Biochemist: A tyrosine on one of the target's strands stands out at this site. The target is an SH3 domain-containing protein from Streptosporangiales, paired with a 76-residue minibinder.

Target: MHVRRATMTGLLMALSLSGPLTAQTAMAARLYDFAAQGVIIWSEPRAGSIRNGLGYAGQGFQSDRVDRHAHYQCDHFATDQWHHGRNVTTGVVGWVPACNLADPD

Starting binder: MSNEEKKAIARGAMAKLAKILKEHQSKLSEKDFEKIEKIAGNFSKAYVNPEKVSDEEMEKFIKDFKEFVEDFFARQ

Folding the sequences together gives this model.
């Protein structure tokens, strides 16, 4: 009967944890405007999800995240880039395709 | 009606409509949604640029809002 011993070399290095503090927040919240009247703020980053609310030019949309998701067709161009955020006038939270947002200037 | 009064009424009406959307979404027809969209848009104009909304227009916005809310909840 043979007893095998697994030899482990190199054991312990104390891991010095120097993880980045802000990796998940690299995209600072940014204020956009709604590029049209009656922009739908969706529950999910896709057309046909639940309509959480509406946005209108002048109300402001505070974006806290941007990701690529479903293709969405605006009036003249399309995008797969979506912003998660909040309508700062009404407090409604959800997803808006980038082609329905504009820079505030 | 002062500009501050127009803004306060507009904000309150938009808040009520957002609450209806959030709490009653499954009970809203597409026609109900279109009415909410139009009413909220009119109040957004009064909130952002109250000086561009006459007292007559503001009274109409309030009337349309009240009629929608009353009709919607009467059907519940």
């Amino acid at each position: 009967m043979h007893v095998r011993r697994a030899t482990m070399t190199g054991l312990l290095m104390a891991l010095s944890l120097s993880g980045p503090l802000t990796a998940q927040t690299a995209m600072a919240a940014r204020l956009y405007d709604f590029a049209a009247q009656g922009v739908i703020i969706w529950s999910e980053p896709r057309a046909g999800s639940i309509r959480n609310g509406l946005g209108y030019a002048g109300q402001g949309f505070q974006s806290d995240r941007v990701d690529r998701h479903a293709h969405y067709q605006c009036d003249h161009f399309a995008t797969d880039q979506w912003h998660h955020g909040r309508n700062v006038t009404t407090g409604v939270v959800g997803w808006v395709p980038a082609c329905n947002l504009a820079d505030p200037d | 009606m002062s500009n501050e009064e127009k803004k306060a009424i507009a904000r309150g009406a938009m808040a009520k409509l957002a609450k209806i959307l959030k709490e009653h979404q499954s009970k809203l027809s597409e026609k109900d949604f279109e009415k909410i969209e139009k009413i909220a848009g009119n109040f957004s104009k009064a909130y952002v640029n109250p000086e561009k909304v006459s007292d007559e227009e503001m009274e109409k916005f309030i009337k349309d809002f009240k009629e929608f809310v009353e009709d919607f909840f009467a059907r519940q």

How do they meet?

Structural biologist: All the structures here are modelled, and the effects on binding are computed from them rather than measured. That tyrosine, target Y56, meets E37, A40, G41 and S44 on binder helix 2. Binder helix 1 runs past target I50, R51 and G53. Each variant is compared with the baseline, the best design up to that point.

Biochemist: Briefly: binder F33→L and binding?

Structural biologist: Predicted to impair it severely. In helix 2, F33 rests against target R51 and L54, whereas with leucine no reliable bound arrangement emerges. The smaller side chain probably cannot replace the ring's broad surface.

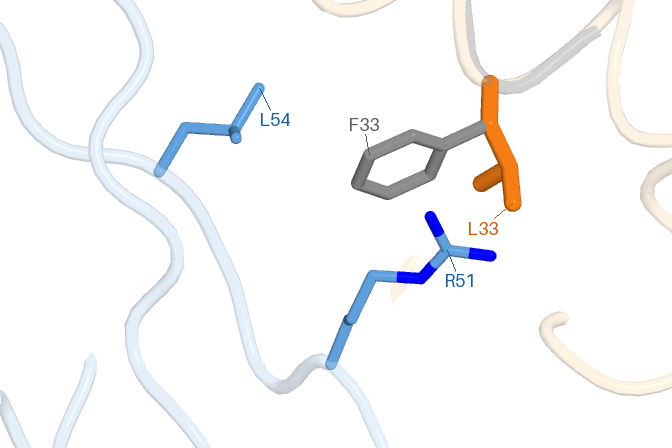
F33→L laid onto the earlier design's pose, with the old side chain gray, the new one orange and target R51 and L54 blue. The close-ups each come from a single predicted structure, whose polar contacts are dashed; the text goes by what most predictions agree on, which may be fewer bonds.

Biochemist: I'm tempted to drop R11→M from the panel. Would that mean missing a better binder?

Structural biologist: No, drop it; predicted binding declines. Either side chain at this helix 1 position only grazes target T89. Binder L21 even gains contact with target L54, and binder Q25 a hydrogen bond to the target's S49 backbone, so the contacts don't explain the decline.

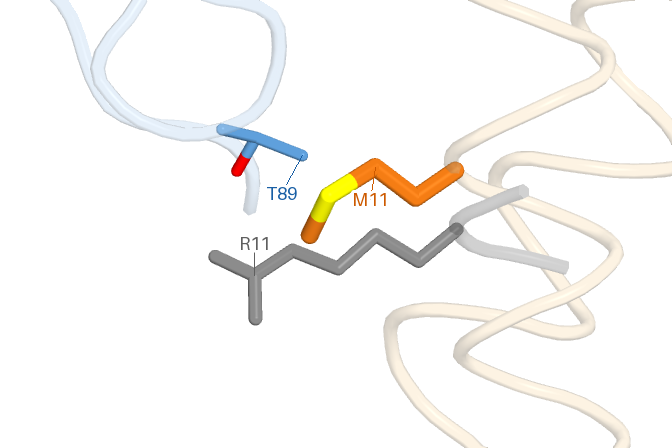
R11→M beside target T89.

Biochemist: Is the A40→P variant an improvement over the baseline?

Structural biologist: No, it's predicted to be a large step backward. A40 lies against target Y56, and the proline variant cannot be placed with confidence. Proline lacks a backbone amide hydrogen and may distort helix 2 just where it meets the tyrosine.

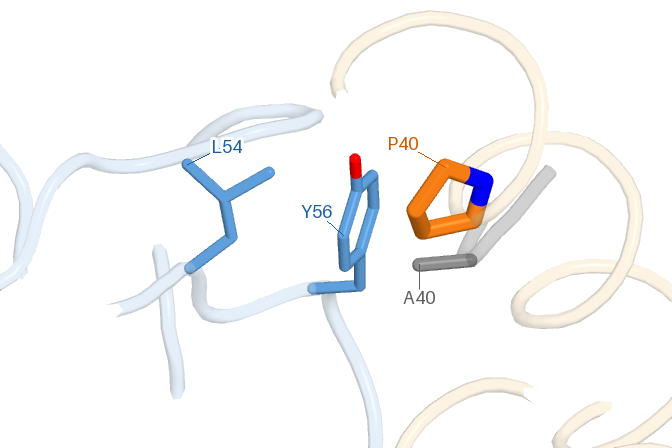
A40→P with target L54 and Y56.

Biochemist: Assume S44→E were introduced. Is binding predicted to drop?

Structural biologist: Yes, sharply. S44 touches target Y56 and hydrogen-bonds to target Q59, while glutamate leaves the binding mode uncertain. I infer that a longer side chain doesn't fit there.

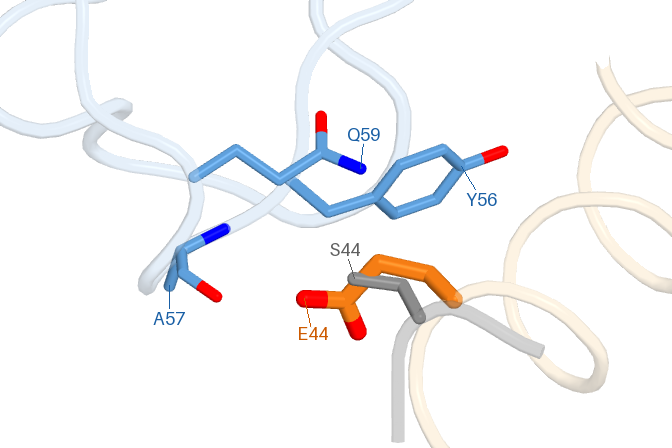
S44→E with target Y56, A57 and Q59.

Biochemist: What would you expect A18→D to do to the strength of binding, if anything?

Structural biologist: Probably strengthen it greatly, according to the prediction. In helix 1, A18 scarcely reaches target V92. Aspartate settles against target G53 and V92 and hydrogen-bonds to the target's L54 backbone. Its short carboxylate side chain suits an exposed backbone amide, which may explain the gain. Binder L21 also picks up target L54, although binder E30 loses its salt bridge to target R51. This becomes the baseline.

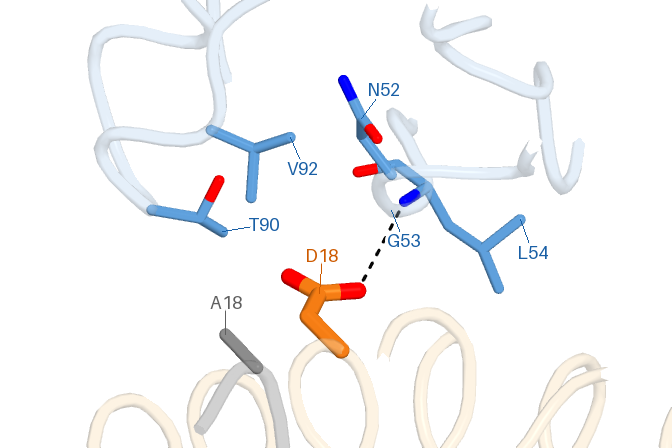
A18→D with target N52, G53, L54, T90 and V92.

Biochemist: In brief, L21→Q and binding?

Structural biologist: Impairs it, as modelled. From helix 1, L21 covers target R51, G53 and L54; glutamine keeps only L54. Binder F33 loses target I40 and L54, and binder E37 loses target G38, though binder R11 gains a hydrogen bond to the target's T89 backbone. A polar amide seems a poor substitute for leucine's nonpolar packing.

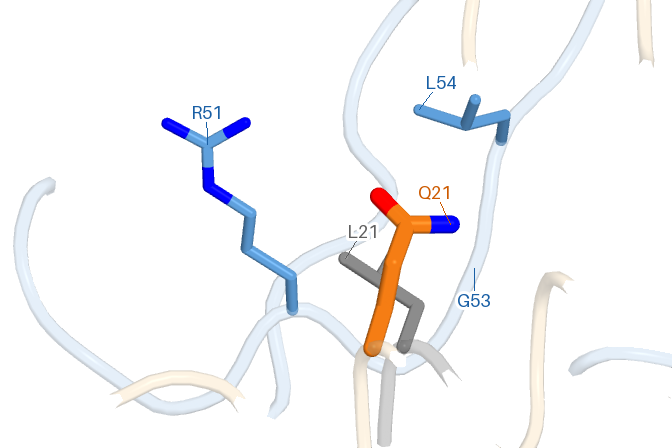
L21→Q with target R51, G53 and L54.

Biochemist: If I drop M14→R, do I miss a better binder?

Structural biologist: No, predicted binding falls steeply. M14 in helix 1 only brushes target Q59 and T89, yet arginine yields no dependable complex. Such light contacts explain little, but the position may tolerate charge poorly.

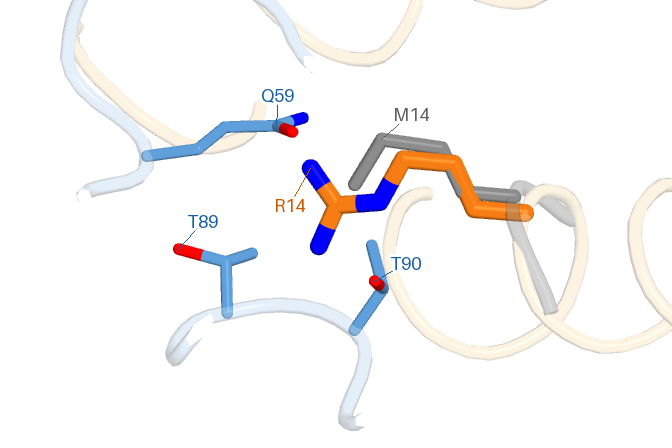
M14→R laid onto the earlier design's pose, with target Q59, T89 and T90.

Biochemist: Does Q25→H improve on the baseline?

Structural biologist: Yes, it's a predicted improvement, and it carries forward. Q25 in helix 1 contacts target I50 and R51 and hydrogen-bonds to the latter's backbone. Histidine retains only the I50 contact. Its ring may suit that isoleucine, but the contacts alone don't account for the gain.

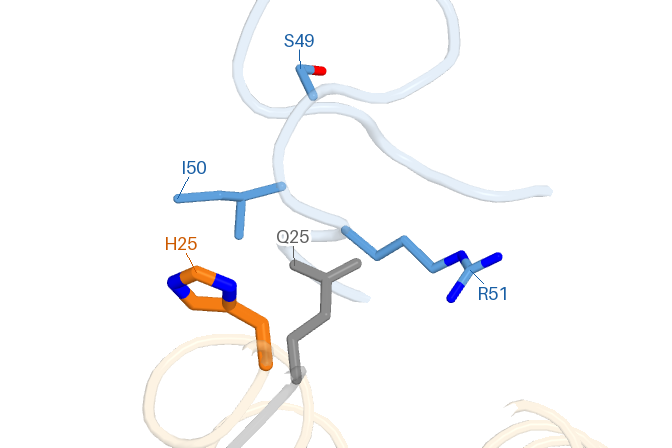
Q25→H with target S49, I50 and R51.

Biochemist: Suppose G41→V goes in. Is binding predicted to drop?

Structural biologist: Yes, by a lot. The backbone of G41 hydrogen-bonds to target Y56. Valine touches the tyrosine but loses that bond, and the backbone bond from binder E37 to Y56 goes too, as does binder L21's contact with target R51. Having no side chain probably lets glycine bring the helix close enough for those bonds.

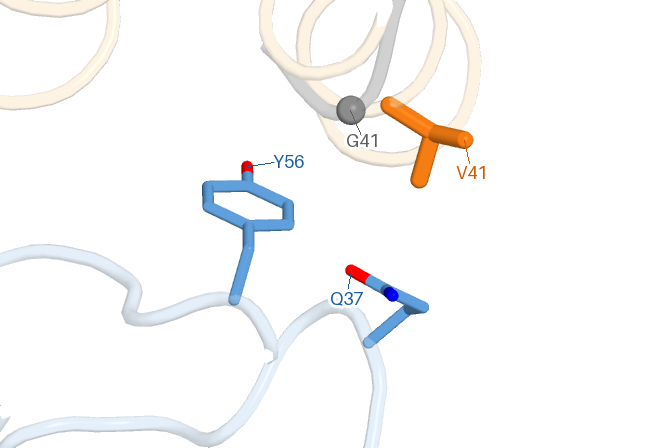
G41→V with target Q37 and Y56.

Biochemist: What would you expect from L21→F, if anything?

Structural biologist: Much weaker predicted binding. Phenylalanine keeps leucine's contacts with target R51, G53 and L54 and adds N52. However, binder D18 loses target G53, binder K22 loses target N52, and binder F33 loses target I40. The bulky ring appears to fit at its neighbours' expense.

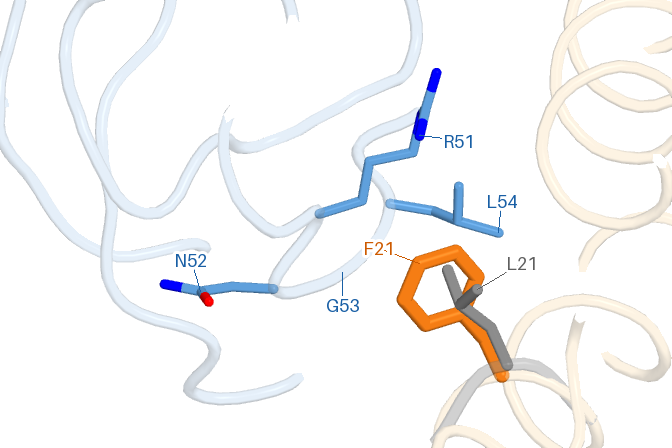
L21→F with the old binder laid onto the new pose, showing target R51, N52, G53 and L54.

Biochemist: Briefly: A40→F and binding?

Structural biologist: Predicted to impair it badly. Alanine touches target Y56, and phenylalanine reaches target L54 as well. But binder G41 loses its backbone hydrogen bond to Y56, and binder E37 its contact with target G38. The ring may prop the helix away from the strand.

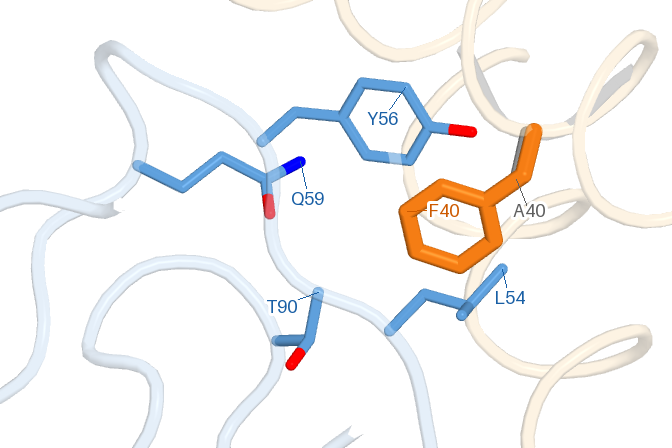
A40→F with target L54, Y56, Q59 and T90.

Biochemist: I'm tempted to drop A15→V. Would I miss a better binder?

Structural biologist: Yes, keep it; it's predicted to bind better. A15 in helix 1 has no consistent target contact, while valine reaches target T90, and binder E37 gains contact with target L54. The added methyl groups plausibly fill a small gap beside the threonine. V15 joins D18 and H25 in the baseline.

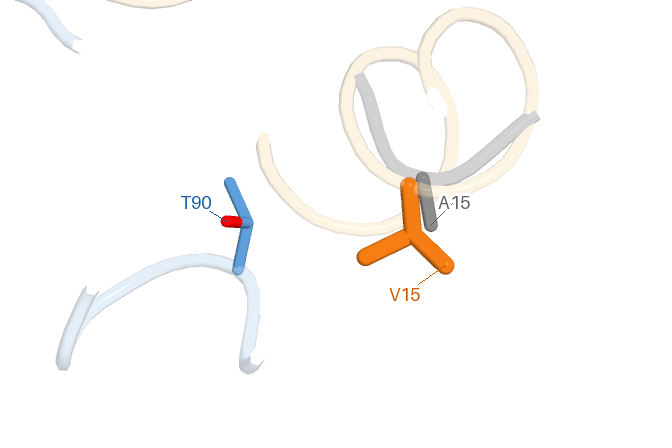
A15→V beside target T90.

Biochemist: Is the K22→R variant an improvement over that baseline?

Structural biologist: No, it's predicted to be on par, so lysine stays. Both side chains reach from helix 1 to target N52. Arginine adds a hydrogen bond to that residue's backbone, while binder L21 loses target R51. The changes may offset each other.

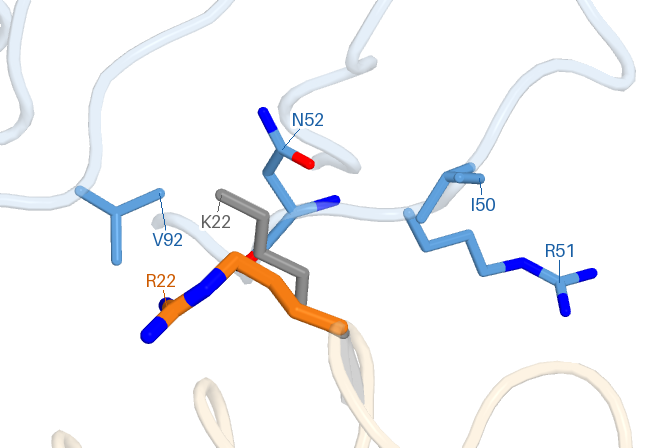
K22→R with target I50, R51, N52 and V92.

Biochemist: Assume H25→N were introduced. Is binding predicted to drop?

Structural biologist: No, it's predicted to stay level. Asparagine lies against target I50 as histidine does, although binder E37 loses target L54. A ring is apparently unnecessary here. The baseline keeps H25.

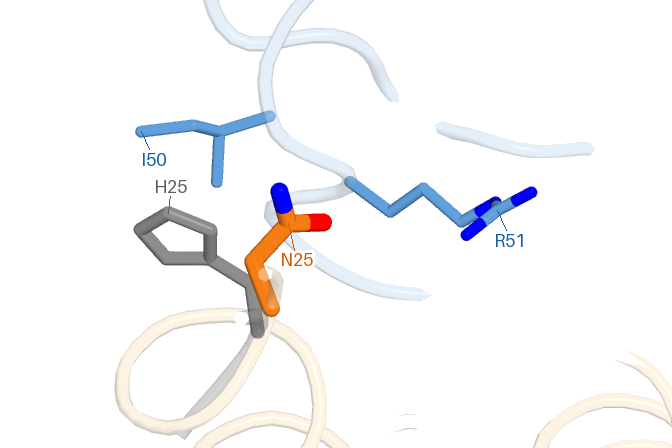
H25→N with target I50 and R51.

Biochemist: What would you expect L21→F to do now that the binder has V15?

Structural biologist: I'd expect it to weaken binding greatly. This time phenylalanine holds target G53 and L54 but gives up leucine's contact with target R51, and binder K22 again loses target N52. In both backgrounds, the ring seems the wrong shape for this space.

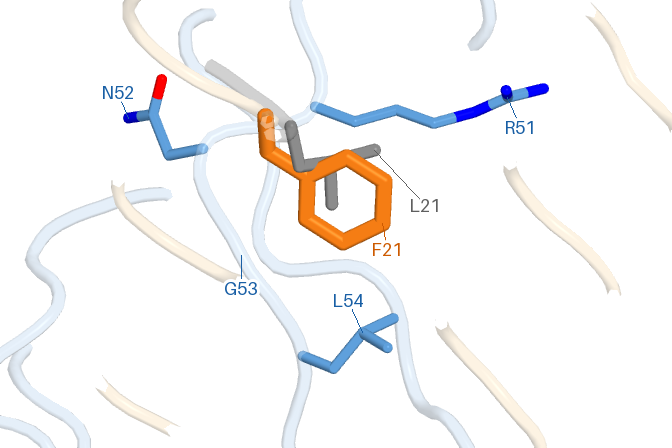
L21→F with target R51, N52, G53 and L54.

Biochemist: In short, S44→L and binding?

Structural biologist: Impairs it heavily in the prediction. Serine fits against target Y56 and bonds to target Q59; leucine gives no convincing docked structure. Since both charged glutamate and nonpolar leucine fare badly, serine's small size, its hydroxyl, or both probably matter.

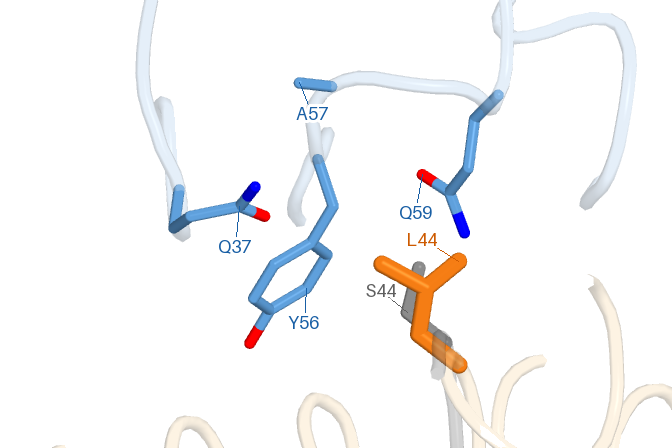
S44→L with target Q37, Y56, A57 and Q59.

Biochemist: Would leaving E30→R off the panel mean missing a better binder?

Structural biologist: No, it's predicted to bind about the same. In the current baseline, E30 on helix 2 again forms its salt bridge with target R51. Arginine makes no lasting target contact, and binder E37 loses target L54. With even a charge reversal tolerated, the bridge probably contributes little. E30 stays.

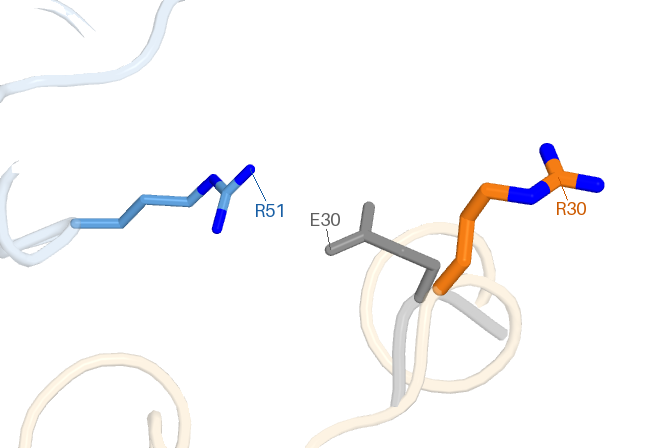
E30→R beside target R51.

Biochemist: Is M14→D an improvement over the baseline?

Structural biologist: No, it's a large predicted step backward. Methionine lightly touches target Q59, T89 and T90, and with aspartate the binder finds no trustworthy placement. Together with the arginine result, that suggests either charge is unwelcome, perhaps because methionine supports local nonpolar packing. The contacts don't settle it.

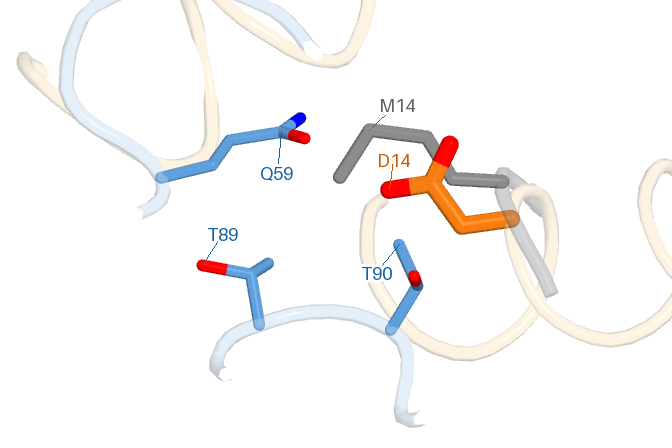
M14→D laid onto the earlier design's pose, with target Q59, T89 and T90.

Biochemist: Which design ranks highest overall?

Structural biologist: The one with the substitutions A15→V + A18→D + Q25→H. Its predicted binding is far better than the starting binder's, and its interface is modelled with confidence.

Final binder: MSNEEKKAIARGAMVKLDKILKEHHSKLSEKDFEKIEKIAGNFSKAYVNPEKVSDEEMEKFIKDFKEFVEDFFARQ

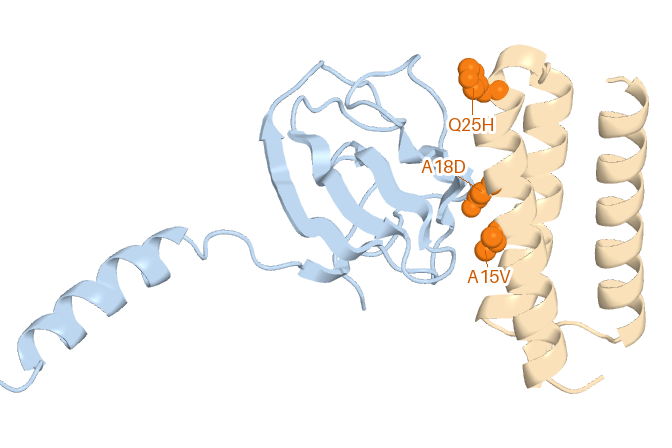
The whole final complex, with the target pale blue, the binder pale orange and the side chains that differ from the start as orange spheres.

Biochemist: So what does this target want from a binder?

Structural biologist: On binder helix 1, the predictions favor aspartate at 18 to bond with the target's L54 backbone, valine at 15 against target T90, and leucine at 21 across target R51, G53 and L54. Histidine or asparagine serves at binder position 25, beside target I50. Binder R11 and M14 are preferred to the replacements tried, for less clear reasons.

On helix 2, they favor an aromatic F33 against target I40, R51 and L54, and a flat face of small residues, A40, G41 and S44, against target Y56. That face appears to let the binder's E37 and G41 backbones bond to the tyrosine while S44 bonds to target Q59.

They disfavor charge at binder position 14, glutamine or phenylalanine at 21, leucine at 33, proline at 40, and added bulk at 40, 41 or 44. Binder positions 22 and 30 are more forgiving, each accepting arginine with little predicted change.